# Editing a minibinder against very short patch repair endonuclease

The binder covers a surface of helices, loops and short strands where aromatic side chains lie among charged ones. That surface belongs to very short patch repair endonuclease, a bacterial DNA repair enzyme.

Target sequence: MDRMTPDERSRLMSRIRCKDTSPEMVVRRAVHALGFRYRLHVDKLPGRPDLVFSGRRKVIFVHGCFWHRHEGCRFAYMPKTRHEFWSAKLERNRERDREVIHRLNEAGWKVMVVWECETREGAALKESLRRFLVE

Starting binder, 94 residues: NEKEVMKELSELVKKDFKEIYKVKYGDDVDVDEYTVEVFEIDEEEAKNMLENMESWYVKEDEDGIVYYMLSSNGEFPAVVDYDGRKFLAFIEKR

A model of the two together, with the target as the first chain:
């Protein structure tokens, strides 16, 4: 099967974009504004945390509310189609998340989970981040 | 045919994953450590997912595949638009 022509490819590449307001970016900016240093991509920690503070032995995960099943959250709806598939897949995600946090805790890391919906709570988010990182 | 489209799409998604991973983590990935599952979904399901979940990255590749990468940890779920059809792609470590 033929691939896209050079002209079609050029037109396609011009539509590539990155969403600047992603939950991960919101948390990174908030942490940076609070004056904390963190690393991305630093090692093979369980679950590959989104932010790693090695000197403080702390990590932050930024979780999508749907995929990670934020209890009580409107974004954690359950799809009506293919319900058995979704239930099994999403429950496996929950189990994996618990296992990851457990392994990190056993290795002496403190773990914070920031939910996608919480990244919309500006001042409250910054306060919870500051509390976690100082204490 | 349909089976060939799904096979081709799965292979293209896996190839694009290297760039997607590098955008998120800044590192290269061994793509053979991951599996890719792709499911066709209808327009309403795609709309519901995109309205109720945030995309952290939107990419259109050279083959006309548009990825709406959804927030996750350790997985790389995406709503995918290809050839006028909607799919859910799920990339996770073996």
């Amino acid at each position: 099967m033929d691939r896209m022509t050079p002209d079609e490819r050029s037109r396609l590449m011009s539509r590539i974009r990155c969403k600047d307001t992603s939950p991960e970016m919101v948390v990174r900016r908030a942490v940076h504004a609070l004056g904390f240093r963190y690393r991305l991509h630093v090692d093979k920690l369980p679950g590959r945390p989104d932010l790693v503070f090695s000197g403080r032995r702390k990590v932050i995960f930024v979780h999508g509310c749907f995929w990670h099943r934020h209890e009580g959250c409107r974004f954690a709806y359950m799809p009506k189609t293919r319900h058995e598939f979704w239930s099994a897949k999403l429950e496996r995600n929950r189990e994996r998340d618990r296992e990851v946090i457990h392994r990190l805790n056993e290795a002496g890391w403190k773990v914070m989970v920031v939910w996608e919906c919480e990244t919309r709570e500006g001042a409250a988010l910054k306060e919870s981040l500051r509390r976690f990182l100082v204490e | 045919n349909e089976k060939e489209v799904m096979k081709e799409l799965s292979e293209l998604v896996k190839k694009d994953f290297k760039e997607i991973y590098k955008v998120k983590y800044g590192d290269d990935v061994d793509v053979d450590e991951y599996t890719v599952e792709v499911f066709e979904i209808d327009e309403e399901e795609a709309k519901n997912m995109l309205e109720n979940m945030e995309s952290w990255y939107v990419k259109e590749d050279e083959d006309g595949i548009v990825y709406y990468m959804l927030s996750s940890n350790g997985e790389f779920p995406a709503v995918v638009d290809y050839d006028g059809r909607k799919f859910l792609a799920f990339i996770e470590k073996r």

Every structure and outcome here comes from a prediction model, with nothing measured in a lab. Each design edits the running best, initially the starting binder, and is compared with it.

## K24T and M53E

Is this variant predicted to hold onto the target as well as before? No, less well. Binder helix residue K24 forms salt bridges with target E24 and D50, and loop residue M53 rests against target F66 and W67. The variant has no reliable pose, but lost charge pairing or a carboxylate beside aromatic rings could be responsible.

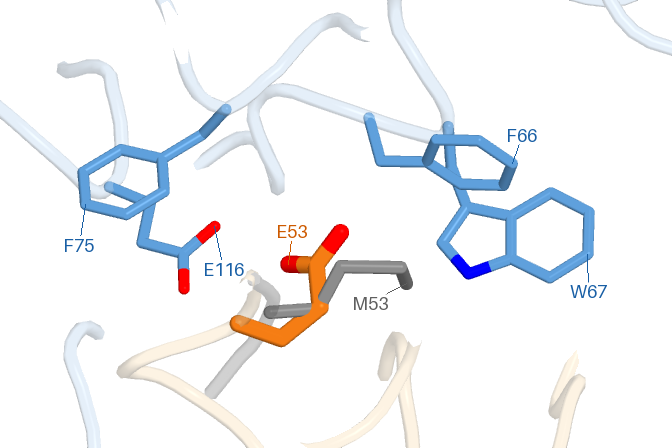
M53E near target F66, W67, F75 and E116, with the old side chain gray, the new one orange and target residues blue. These views use one predicted model apiece and draw its polar contacts as dashes; the description keeps to bonds found in a majority of the models.

## D27E and M53A

Do these loop edits sacrifice predicted binding strength? No, it is preserved. E27 keeps the salt bridge to target R48, though it nears the like-charged target D43. A53 loses methionine's aromatic contacts and the pose shifts, so those contacts seem dispensable here. Neither edit is kept.

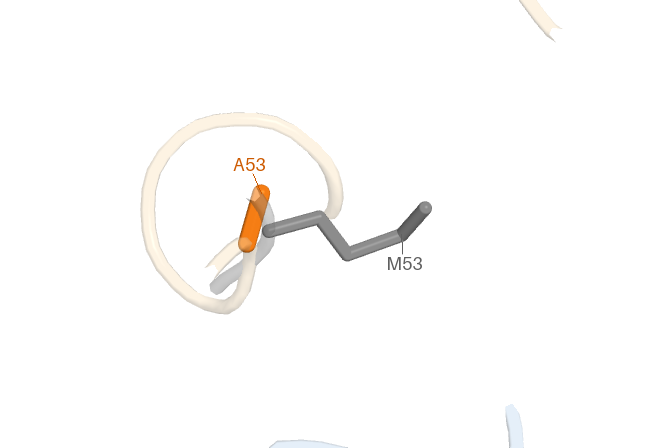
M53A, with no target residue close enough to draw.

## E60R and L70M

Is this variant a stronger binder in the model? No, it binds about as well. Strand position 60 trades contact with target L12 for a glancing approach to target S14 and R15, while strand position 70 loses its hold on target W67. Neither original side chain appears essential, and the running best stands.

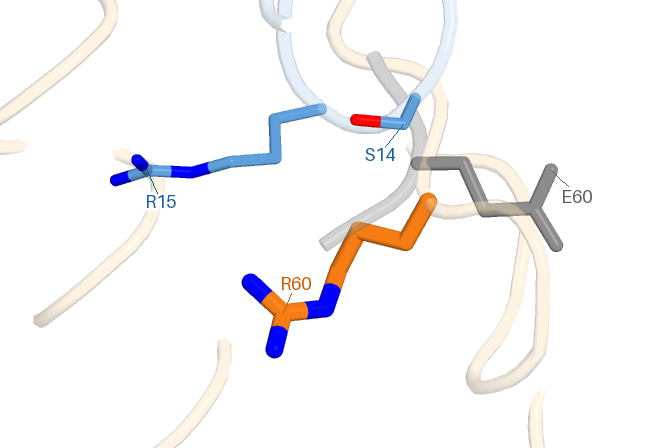
E60R beside target S14 and R15.

## D27N and E37Y

Is this variant expected to hold on as well? No, less well. Asparagine removes the charge that pairs with target R48, and tyrosine replaces a strand glutamate that only grazes target K89. With no dependable pose, the cause stays uncertain.

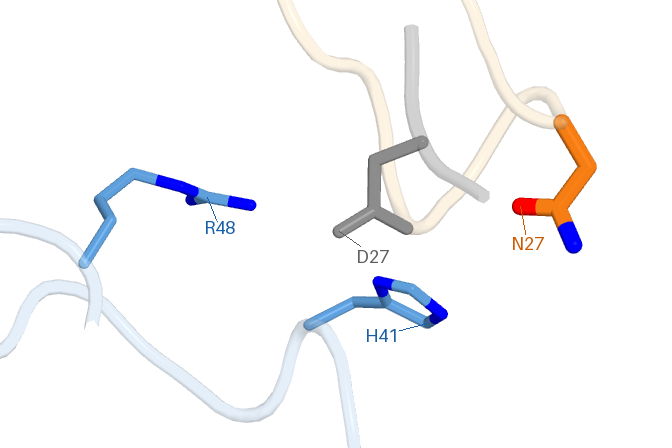
D27N near target H41 and R48.

## F39W and N73Y

Do these edits cost predicted strength? No, strength improves. On the first strand, F39 touches target F85, whereas the broader W39 also reaches target R82 and W86. Loop residue N73 only skims the surface, but Y73 lies against target H68, N93 and R96 and hydrogen-bonds to target D97.

The pose shifts, pairing binder E37 with target R82 and breaking the first helix's contacts with target H41 and R48. Both larger rings plausibly help by filling space, and both are carried forward.

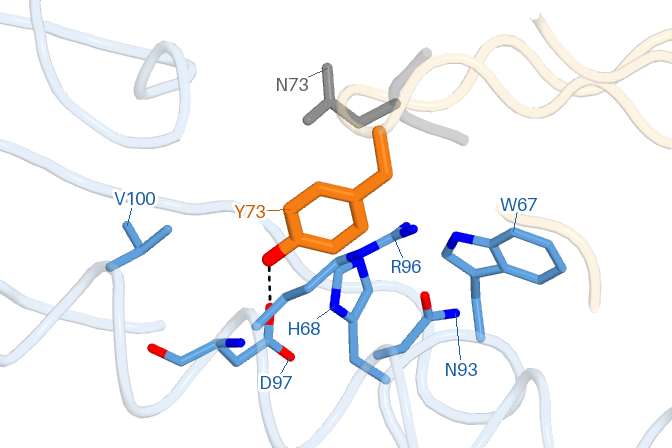
N73Y among target W67, H68, N93, R96, D97 and V100.

## M49W and F90D

Is this a stronger predicted binder? No, a weaker one. In the second helix, W49 retains methionine's contacts and adds target F66 as the pose shifts. Strand residue D90 forms a salt bridge with target K89 but gives up phenylalanine's contacts with target W67, F85 and W86. Leaving those rings uncovered is the likelier cost.

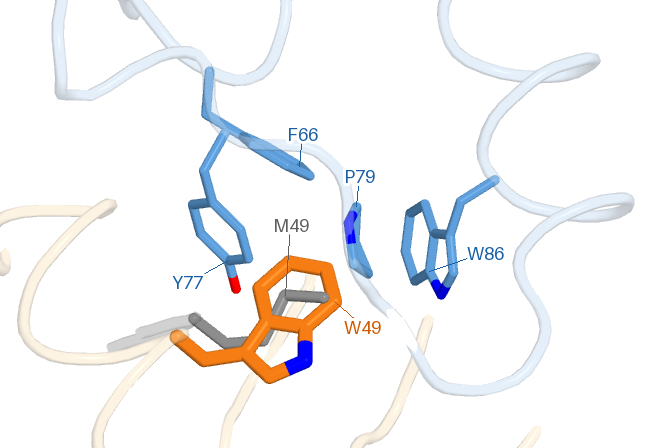
M49W beside target F66, Y77, P79 and W86.

## K22E and E45H

Does the modelled binder hold on as well? No, less well. K22, in the first helix, has no lasting target contact, while E45, in the second, hydrogen-bonds to target T81. Histidine may fail to reproduce that bond, but no convincing pose emerges to check.

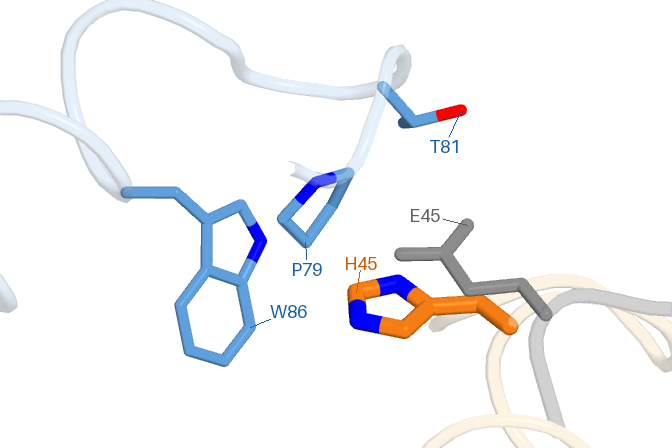
E45H near target P79, T81 and W86.

## E45L and E75Y

Is predicted strength sacrificed here? Yes, it is. Leucine's side chain cannot hydrogen-bond to target T81, and tyrosine lacks the charge with which strand residue E75 pairs with target K89 and R96. The pose is again uncertain, leaving either edit suspect.

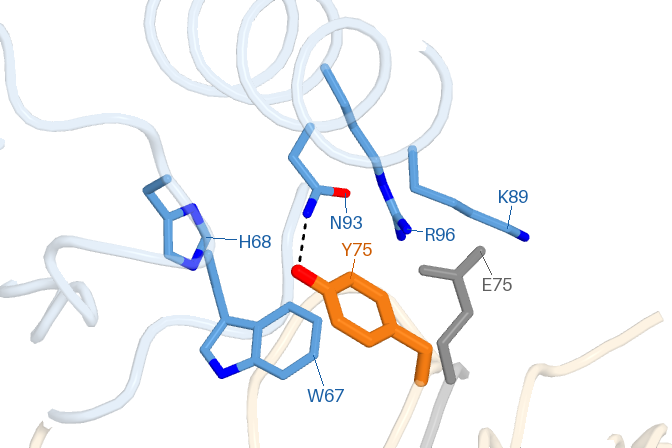
E75Y near target W67, H68, K89, N93 and R96.

## W56Q and E75Q

Is this variant predicted to bind more strongly? Yes, it is stronger. Strand residue Q56 keeps the backbone hydrogen bond to target K19, trading tryptophan's side-chain contact there for contact with target S22 and a hydrogen bond to target E24. Q75 exchanges its salt bridges for a hydrogen bond to target N93.

Position 75 can evidently do without charge, so the preceding loss more likely reflects tyrosine's bulk or E45L. Both glutamines join the running best.

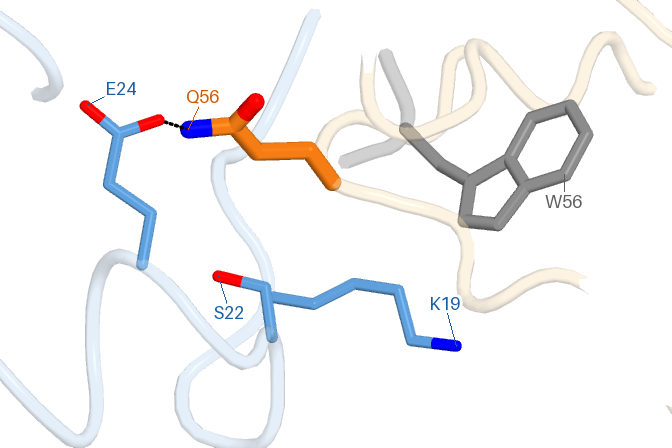
W56Q beside target K19, S22 and E24.

## E45Y and P77D

Does the predicted hold survive these edits? No, it is far weaker. Y45 leaves target T81 to touch target P79 and hydrogen-bond to target W86. Strand residue D77 still meets target W67, as proline does, and gains a salt bridge to target K89. These new bonds probably cannot repay losing T81 or placing charge against an aromatic face.

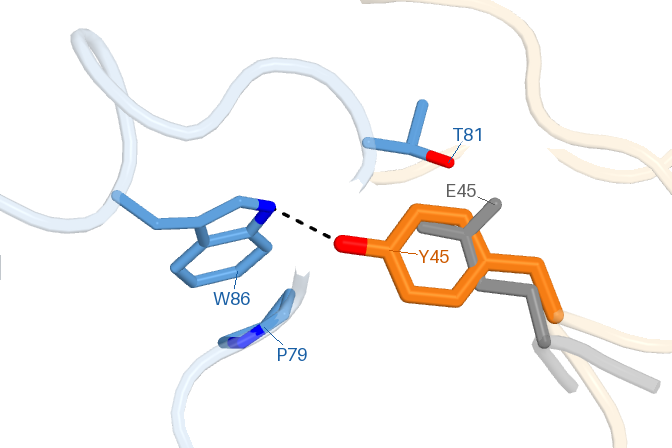
E45Y near target P79, T81 and W86.

## S72D and P77L

Do these edits give up modelled strength? No, strength improves. Loop residue D72 retains serine's hydrogen bond to target H68, despite nearing the acidic target E24. L77 extends proline's contact from target W67 to W86, suggesting that this site suits a hydrophobic side chain. Binder E45 also gains a bond to the backbone of target K80, while binder K24 loses its bridge to target E24. Both edits stay.

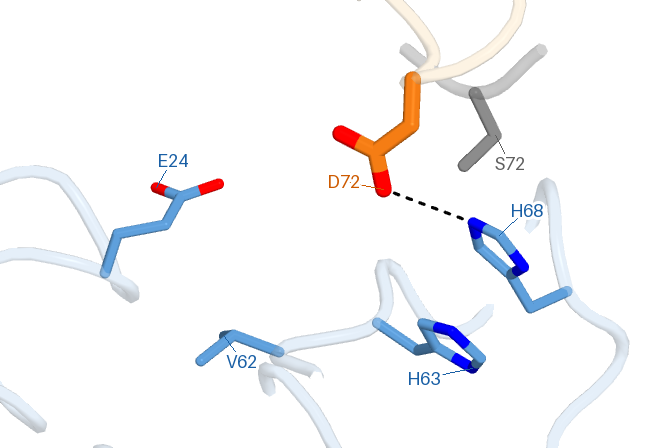
S72D beside target E24, V62, H63 and H68.

## S55Q and F90W

Is this a stronger binder by prediction? No, it binds about as well. Loop residue Q55 loses serine's hydrogen bond to target K19. W90 meets the same target residues as phenylalanine, namely W67, F85, W86 and K89, so either ring seems to serve. The running best is unchanged.

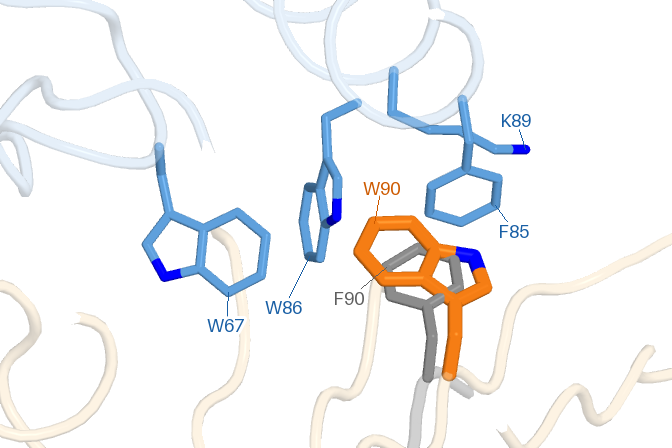
F90W among target W67, F85, W86 and K89.

## D16H and M69E

Is this variant computed to hold on as well? No, far less well. Helix position 16 loses contact with target I16, strand position 69 loses target F66 and W67, and the pose shifts. A carboxylate beside those rings is a plausible culprit, although D16H may contribute.

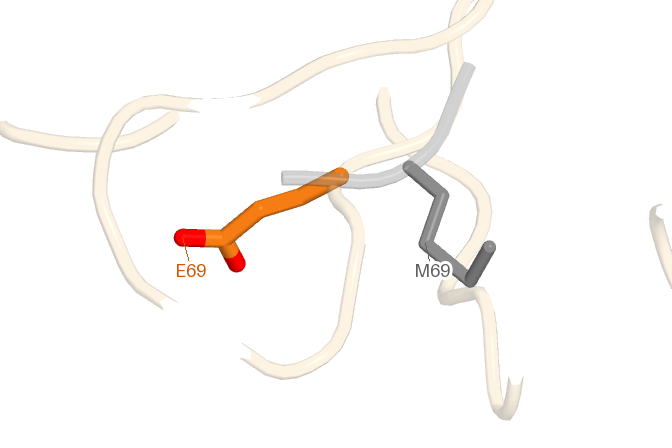
M69E, with no target residue close enough to draw.

## L70V and E92A

Do these edits sacrifice expected strength? Yes, they do. V70 preserves the backbone hydrogen bond to target W67, but A92, on the last strand, loses glutamate's salt bridge to target K89. That missing bridge is the more evident explanation.

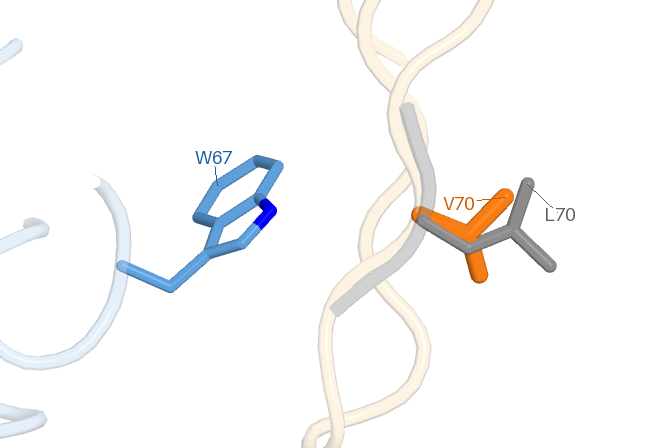
L70V beside target W67.

## K15E and M53I

Is this variant a stronger predicted binder? Yes, stronger. Helix position 15 has no persistent target contact before or after. M53 by now only brushes target F75, whereas branched I53 settles against target F66, and binder M69 loses its contacts with target F66 and W67. Isoleucine may fit better, though the charge reversal could also matter. Both edits are carried forward.

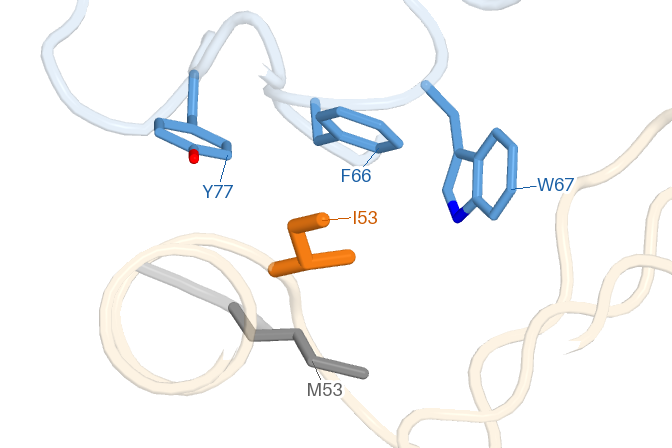
M53I near target F66, W67 and Y77.

## D28E and T35E

Does this variant keep its predicted hold? Yes, just as well. Neither loop position 28 nor strand position 35 steadily touches the target, before or after, which fits the unchanged outcome. Neither edit is kept.

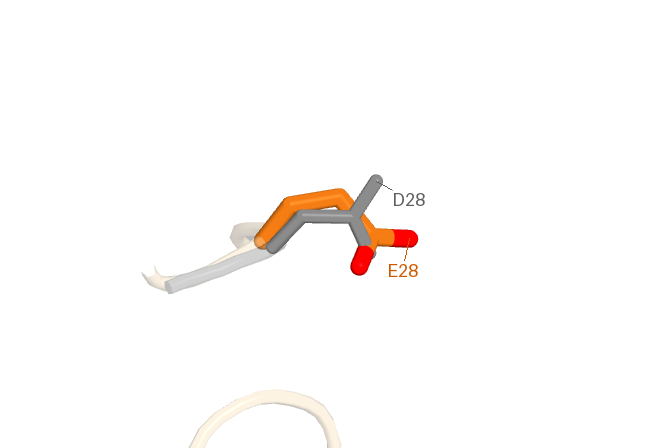
D28E, with no target residue close enough to draw.

## What this target wants

The best design carries K15E, F39W, M53I, W56Q, S72D, N73Y, E75Q and P77L. Its modelled interface is confident, and it is predicted to bind far better than the start.

Final sequence: NEKEVMKELSELVKEDFKEIYKVKYGDDVDVDEYTVEVWEIDEEEAKNMLENIESQYVKEDEDGIVYYMLSDYGQFLAVVDYDGRKFLAFIEKR

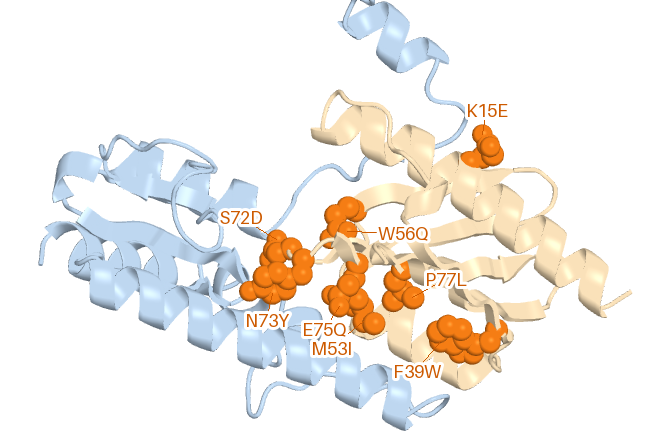
The final complex, with the target pale blue, the binder pale orange and side chains that differ from the start as orange spheres.

Because edits come in pairs, individual preferences remain inferences. The predictions favor covering target F66, W67, F85 and W86 with hydrophobic side chains: aromatics at binder positions 39 and 90, isoleucine at 53 and leucine at 77. Tyrosine at 73 combines a broad ring with a hydrogen bond to target D97.

Around this core, they favor binder E45 bonded to target T81, E92 paired with target K89, a hydrogen-bonding side chain at 72 facing target H68, and glutamines at 56 and 75. Binder positions 56 and 58 also make backbone bonds to target K19 and R17.

They disfavor replacing binder E45 or putting acids at 53, 69, 77 or 90, where even a new salt bridge appears a poor trade for hydrophobic cover of the target's rings.